The target is acyl-CoA thioesterase from Peptococcus simiae.

Target sequence: MSIHQNLSSKAYLYQVQPENLNPNHTMHGGHMVTYMDDTAGTCCYDWVLTYGDYGEGFQIFTAAIHDIRYFKAPQPGDLLRFTASIIRTGRSAMDTIIYCEIIPETDPPQLAAIGFMTYVCLLTDGSKAQVPPLSPRGTAGEALARLAEKINDHSKGLYAQSLPES

Starting binder sequence: VVKLTELVDLDGLGITATVEVEYDPDDDEVDVDVDNDDIEGYVVNWTYEDDDLTVVILFMIEDEDGEDEYDLTYLTLELDN

The predicted pose of the binder on its target:
Amino acid sequence: MSIHQNLSSKAYLYQVQPENLNPNHTMHGGHMVTYMDDTAGTCCYDWVLTYGDYGEGFQIFTAAIHDIRYFKAPQPGDLLRFTASIIRTGRSAMDTIIYCEIIPETDPPQLAAIGFMTYVCLLTDGSKAQVPPLSPRGTAGEALARLAEKINDHSKGLYAQSLPES
Amino acid sequence: VVKLTELVDLDGLGITATVEVEYDPDDDEVDVDVDNDDIEGYVVNWTYEDDDLTVVILFMIEDEDGEDEYDLTYLTLELDN
């Protein structure tokens, strides 16, 4: 039984705090990656917890951060929305799209960053666990899954998962 | 099936593009087409509430190897009933 992709989406609201600021008084890119990773990882954890058969007998680990693009540096006090969705599943792996938006008071949201990240599900004994299979949401979801494969194949072509995680 | 055309500012790509959105409420299917051969649109999600269709679209330049550029935008489309 496959589960529809749209059921995977999770979002967090976060207001930029003084602890997030770099010396030029904008949000530190490493903090953005941390919150993006937390959001996508929680998305994957909830997917396995809700639709899997393991109870809490599993863990989610970041397997790869394939690409992160920054478009705007959030300012002190900006309201951010981090949104993650699973866009493709393998046997134990979950490919996610994760993005951060600045939510202005009166204007449309502005894209601050986007990332593509892969997570793996392990049982508590360290063996790989089968994740609930994702059903792409129509033709649009199938195109997004192919994008995830393209990004994953490009990343593997450069390095065999040699890049550090944040 | 409802077809709508929108002019969208893609600030992350530095352009404005014409985007065609097609929604089939019977099948709950959204398709997007960008009137620019260099740009591909991927529908990340959509919701339909109170006669409003909200579509989250990732736009990507697919020209050249491996140097993709992105923008994400929201289109909220009011559907006639």

All structures and outcomes here are computer predictions, and none has been tested by experiment.

## Mutant 1

Are Y42F, V43A, W46P and L58Q likely to make the binder stickier than the baseline, here the starting design?

Prediction: No, likely far less sticky.

In the baseline, binder Y42 and V43 lie against the target's A140–L147 helix, W46 holds target R137, and L58 covers target I114. The mutant has no reliable placement, so its contacts cannot be read. Proline lacks a backbone NH and may disrupt its strand, while glutamine suits a greasy patch poorly.

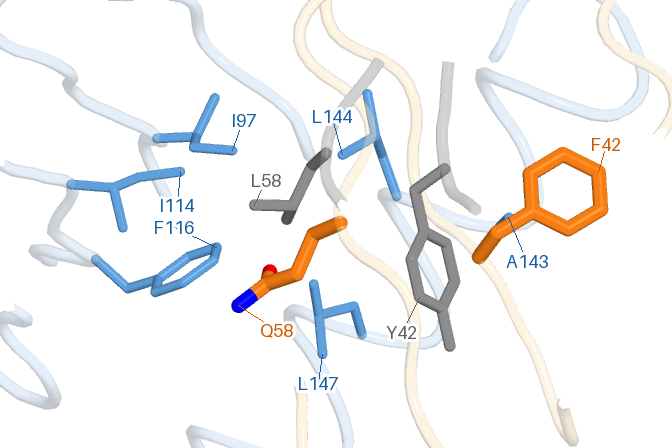
Y42F and L58Q near target I114, A143 and L147, with old side chains gray, new ones orange and target residues blue. Each close-up shows one of several predicted models, with close polar atoms joined by dashes; the discussion ignores those that don't recur across predictions.

## Mutant 2

Are V44I, W46Q, E49T and L72V expected to be affinity-enhancing or affinity-reducing?

Prediction: Expected to be reducing.

Binder I44 adds target Y99 to its existing contact with I97. However, Q46 lets go of target R137, and the shorter V72 keeps target L111 but misses Y99. Position 49 makes no lasting contact either way. The losses seem to outweigh the added packing.

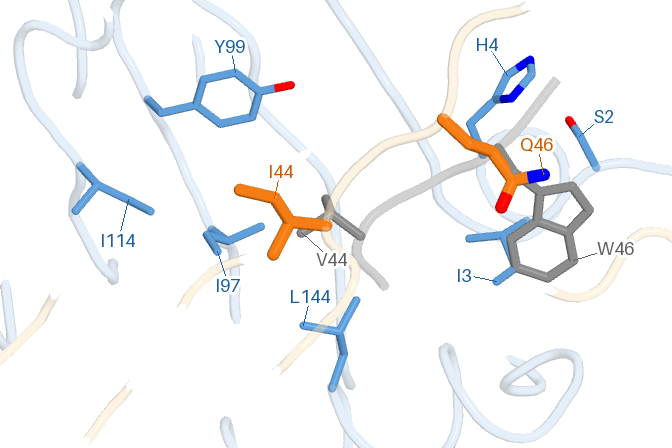
V44I and W46Q with target H4, I97 and Y99.

## Mutant 3

In which direction do D28T, D31E, D68E and L72F push predicted binding?

Prediction: Downward.

Binder T28 trades a salt bridge to target R137 for hydrogen bonds, E31 bonds to target T139, and E68 only grazes the target. F72 spreads across target R69, F71, L111, I114 and F116, but the binder shifts and its N45 and W46 lose R137. The bulky ring may gain contacts at the expense of the overall fit.

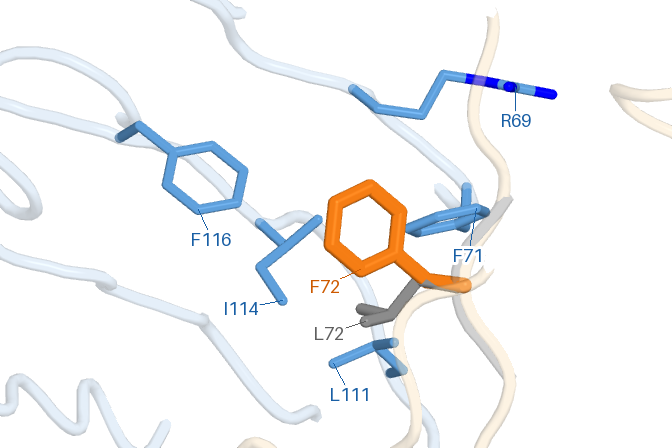
L72F near target F71, L111 and I114, with the old binder laid onto the new pose.

## Mutant 4

Do Y42H and Y70F impair predicted binding to the target?

Prediction: Yes, binding is impaired.

Binder Y42 covers target A143, L144 and L147, whereas the smaller, more polar histidine reaches only L147. Without its hydroxyl, binder F70 cannot hydrogen-bond to target D67, and it also leaves R69 and F116, keeping F71 and I114. Either change could be responsible.

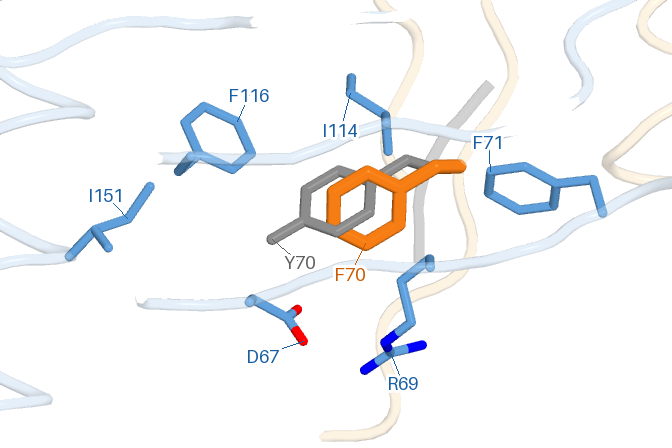
Y70F among target D67, R69, F71, I114 and F116.

## Mutant 5

Do W46Q, D68N and Y70R sacrifice predicted binding strength?

Prediction: Yes, strength is sacrificed.

Binder R70 forms a salt bridge with target D67, but brings positive charge close to target R69 and abandons F71, I114 and F116. Q46 merely brushes target R137, and N68 remains as peripheral as the aspartate was. An ion pair seems poor compensation for the lost aromatic packing.

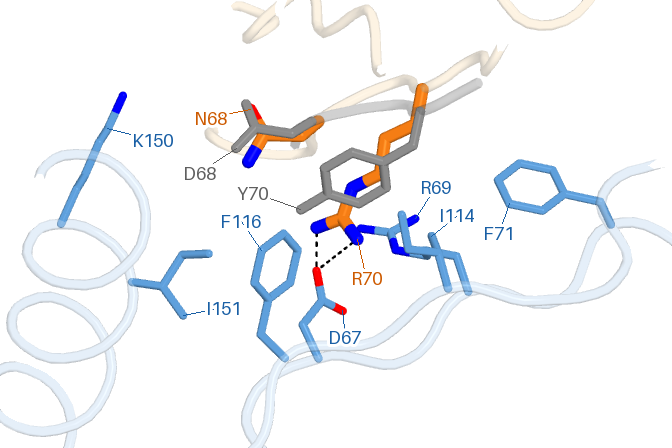
Y70R and D68N beside target D67, R69 and F71.

## Mutant 6

Does the G12N, D68P mutant retain, exceed or fall short of the baseline's predicted binding?

Prediction: It exceeds it and becomes the baseline.

Binder G12, in a loop, has no side chain to offer; asparagine rests on target F71 and hydrogen-bonds to K72. Binder D68 only skims target R69, whereas P68 makes a backbone hydrogen bond to it, perhaps helped by proline's rigidity. Binder Y74 also gains a bond to target Y99. The credit cannot be divided between the substitutions.

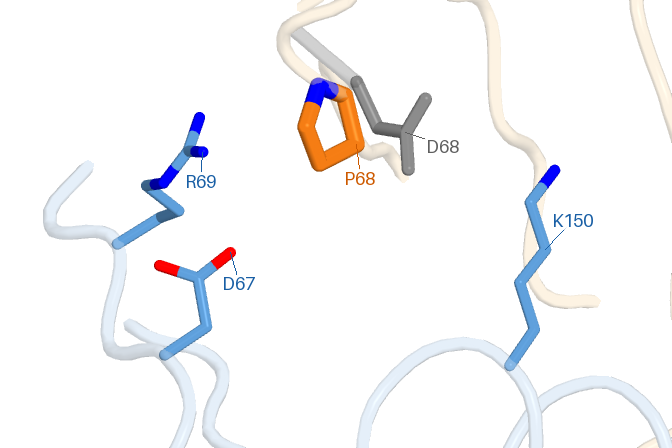
D68P near target D67, R69 and K150.

## Mutant 7

Are W46Q and Y70K likely to make the binder stickier?

Prediction: No, likely much less sticky.

Like arginine, binder K70 pairs with target D67 while sitting near the positive R69, and it gives up the tyrosine's packing on R69 and F116. Q46 still engages target R137, but the bonds from binder N12, N45 and P68 disappear. Positive charge appears ill suited to this mixed patch.

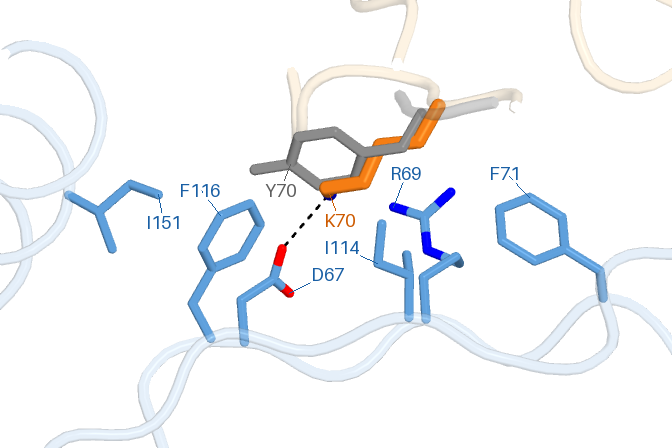
Y70K among target D67, R69, I114 and F116.

## Mutant 8

Are D50G and L72V expected to enhance or reduce affinity?

Prediction: Expected to reduce it.

Binder V72 again touches target L111 but falls short of Y99, and the nearby binder Y74 loses its bond to Y99. New salt bridges elsewhere do not compensate. Position 50 has no stable target contact, making the shortened leucine the likelier cause, although glycine could loosen its loop.

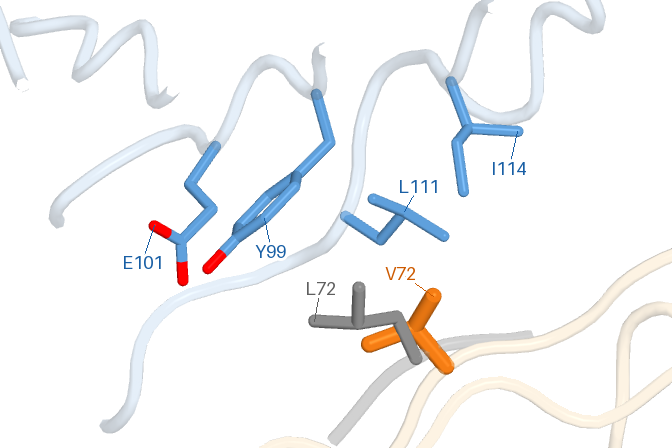
L72V near target Y99, L111 and I114.

## Mutant 9

Which way do N12H and Y70L move predicted binding?

Prediction: Downward.

Binder H12 stays on target F71 but loses asparagine's hydrogen bond to K72. L70 touches target R69 and F71, leaving the I114 and F116 that tyrosine covers. Being hydrophobic may not be enough here without the ring's reach.

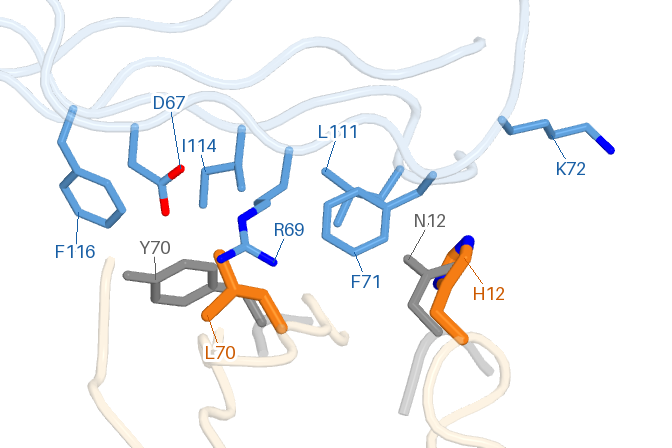
Y70L and N12H with target F71, K72, I114 and F116.

## Mutant 10

Do Y42H and L58K impair predicted binding?

Prediction: Yes, severely.

The model finds no convincing way to seat this mutant. In the baseline, binder Y42 covers the target's helix at A143, L144 and L147, and L58 rests on target F116. Polar and charged replacements probably match these nonpolar surfaces badly, especially if the lysine must shed water without a partner.

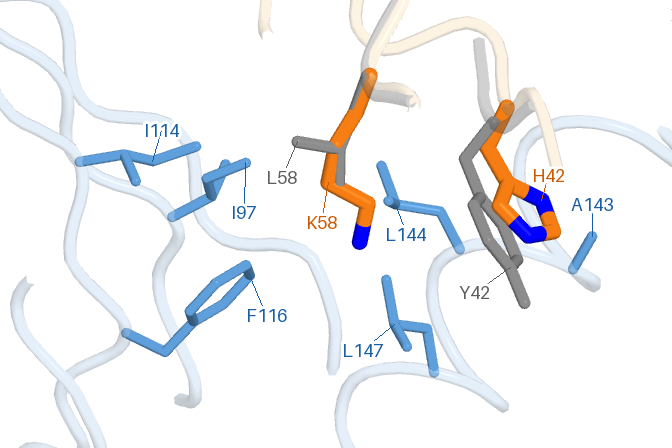
L58K and Y42H, laid onto the earlier design's pose, near target F116, A143 and L147.

## Mutant 11

Do T5E, I15V, Y48E and Y74H sacrifice predicted binding strength?

Prediction: No, strength improves, and this mutant is now the baseline.

Only position 74 steadily contacts the target. Tyrosine there bonds to target Y99 and E101, while histidine, able to donate and accept hydrogen bonds, links R81 and E101. Binder D11 also gains a salt bridge to target K72, and N12 a bond to the target's L111 backbone. H74 is a plausible contributor, but the other substitutions may act indirectly.

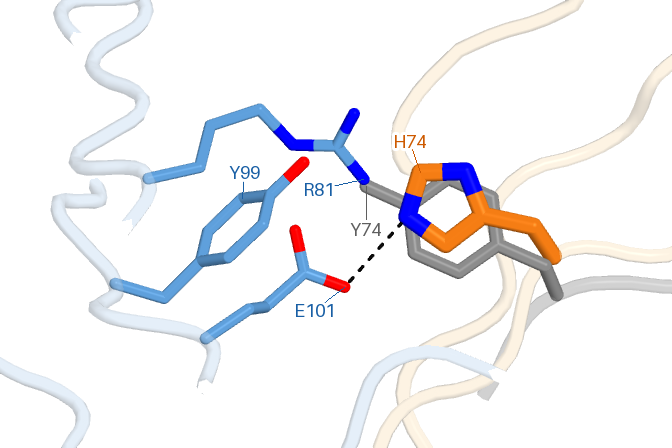
Y74H with target R81, Y99 and E101.

## Mutant 12

Does the N12I, V44A, E67H, P68A mutant match, exceed or fall short of the baseline's predicted binding?

Prediction: It falls far short.

Binder I12 packs against target F71 and L111, but its side chain cannot make asparagine's hydrogen bonds. H67 forfeits glutamate's salt bridge to target R69, and binder D11 loses target K72. A44, like valine, makes only glancing contact, while A68 swaps packing on R69 for a backbone bond. The lost polar links probably matter most.

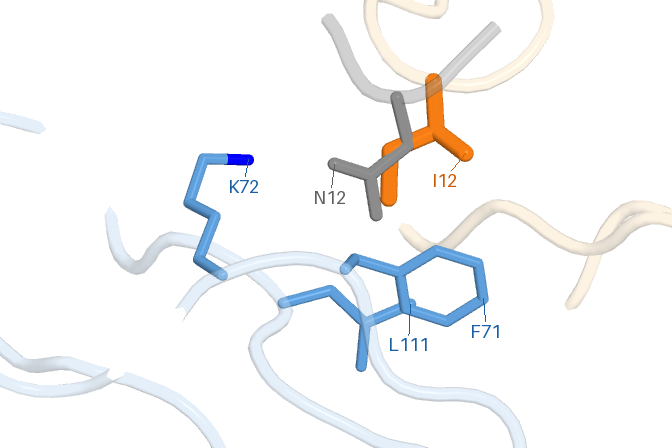
N12I with target F71, K72 and L111.

## Mutant 13

Are D28E, E29M, P68G and L72A likely to make the binder stickier?

Prediction: No, likely far less sticky.

Binder E28 keeps its charge yet loses the salt bridge to target R137, suggesting that length matters. M29 drops glutamate's hydrogen bonds to target T139, and G68 hardly meets target R69. The small A72 leaves target Y99 and L111 for F71 and I114. Several anchors slip together, so none can be singled out.

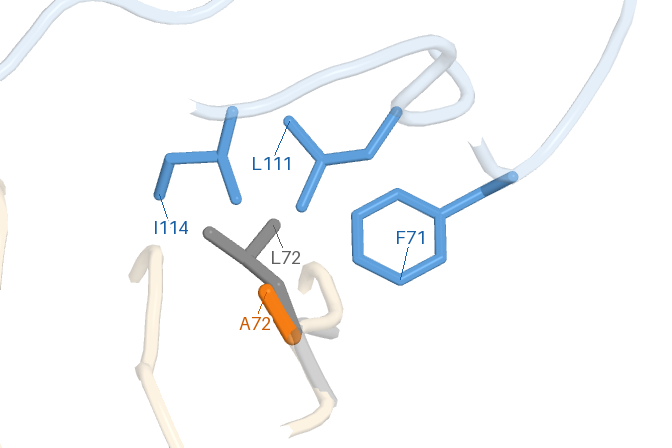
L72A near target F71, L111 and I114, with the old binder laid onto the new pose.

## Mutant 14

Are V43Y and L72F expected to enhance or reduce affinity?

Prediction: Expected to reduce it sharply.

Binder V43 sits against target A140, where the much larger tyrosine makes only loose contact. F72 keeps target Y99 and L111 and adds F71 and I114, but binder D11 and N12 lose their polar links. As in mutant 3, broader contact at position 72 comes with losses elsewhere, possibly through crowding.

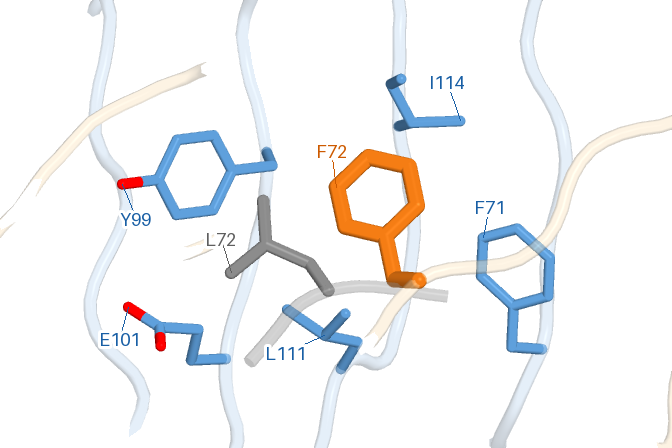
L72F among target F71, Y99, L111 and I114.

## Mutant 15

In which direction do V44I, E69V and L75F push predicted binding?

Prediction: Upward, so this mutant takes over as the baseline.

Binder V44 only brushes target I97 and Y99, and isoleucine's extra carbon turns that into packing. V69 similarly settles on target F71, which glutamate just grazes. Position 75 stays clear of the target, and binder E62 loses its salt bridge to target K150. Closer nonpolar fit probably explains the gain, and suggests that V44I was not the liability in mutant 2.

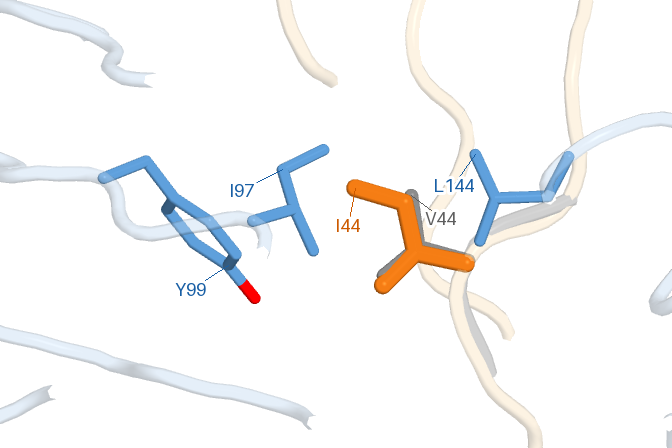
V44I with target I97, Y99 and L144.

## Mutant 16

Do V1M, W46Q, P68D and L72I impair predicted binding?

Prediction: Yes, greatly.

Binder Q46 still meets target R137 but loses tryptophan's packing on A140, and the neighbouring N45 releases R137. D68 exchanges packing on target R69 for a backbone bond. I72 keeps leucine's partners, target Y99 and L111, and position 1 is uninvolved. These modest contact changes do not fully explain so large a drop.

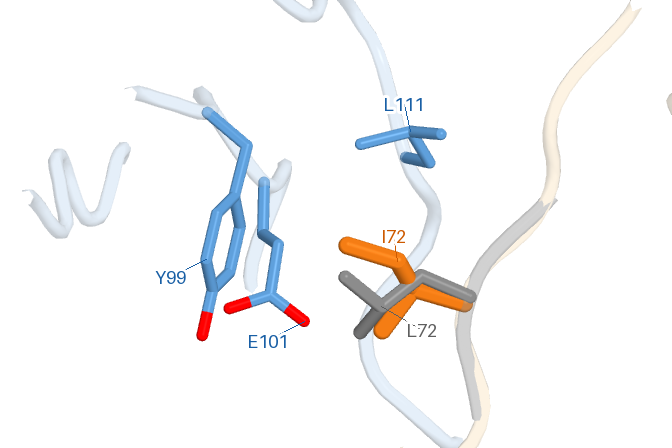
L72I near target Y99, E101 and L111.

## Mutant 17

Do D11K, Y42F, W46Q and L72I sacrifice predicted binding strength?

Prediction: Yes, a great deal of it.

Reversing the charge at binder position 11 removes the salt bridge to target K72. Q46 leaves target R137 and A140 for a backbone bond to N6. F42 and I72 keep their predecessors' partners, so the contacts point toward D11K and W46Q without clearing the other substitutions.

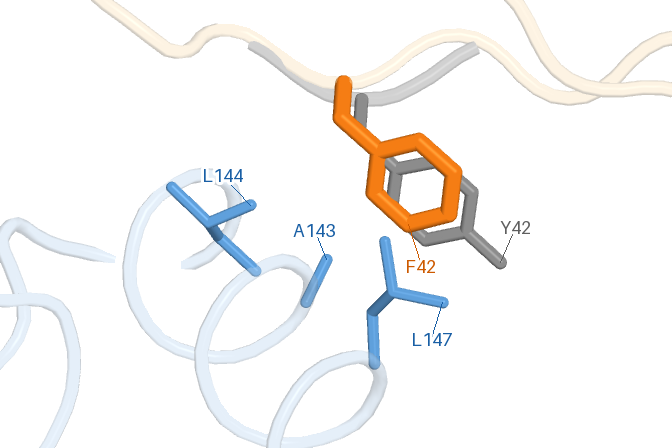
Y42F against target A143, L144 and L147.

## Mutant 18

Does the E29P, Y42L, E67A mutant retain, exceed or fall short of the baseline's predicted binding?

Prediction: It falls far short.

Binder P29 loses glutamate's hold on target G138 and T139. L42 only skims the helix that tyrosine covers, and A67 cannot pair with target R69. Binder D28, N45 and W46 also lose their polar links to target R137, suggesting that the damage spreads.

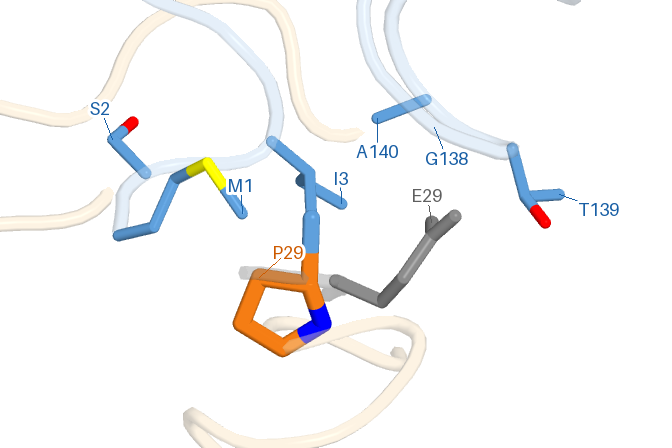
E29P near target G138, T139 and A140.

## What this target wants

Mutant 15 is the best design overall, predicted to bind far better than the start. It carries T5E, G12N, I15V, V44I, Y48E, D68P, E69V, Y74H and L75F.

Final binder sequence: VVKLEELVDLDNLGVTATVEVEYDPDDDEVDVDVDNDDIEGYVINWTEEDDDLTVVILFMIEDEDGEPVYDLTHFTLELDN

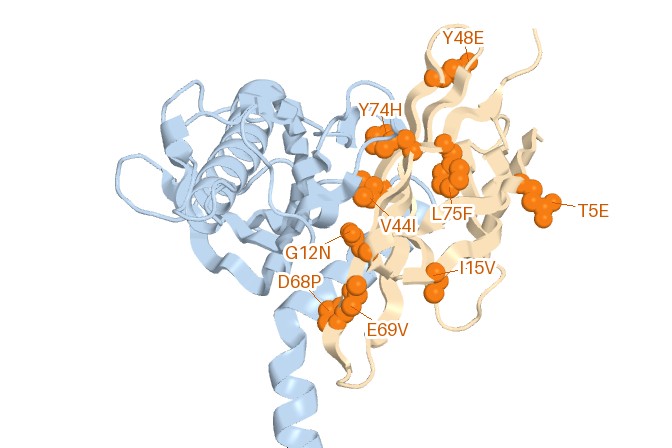
The final complex, with the target pale blue, the binder pale orange and side chains that differ from the start as orange spheres.

The predictions favor closely fitted nonpolar side chains on the binder's strands. Y42 and V43 cover the target's A140–L147 helix, and W46 lies against target R137 and A140. Binder I44, L58, V69, Y70 and L72 cover the target patch formed by F71, I97, Y99, L111, I114 and F116.

Around this core, they favor specific polar partners: binder D11 and N12 for target K72, D28 and N45 for R137, E29 for T139, E67 for R69, and H74 for E101. Binder P68 adds packing against target R69.

They disfavor polar or charged replacements at binder positions 58 and 70, and removal of the peripheral acids and amides. Every mutant that replaces Y42, W46, Y70 or L72 is predicted to bind worse, even with similar or larger side chains. Because substitutions always come in groups, these preferences are inferences, but they suggest that extra contact helps only when the existing anchors stay in place.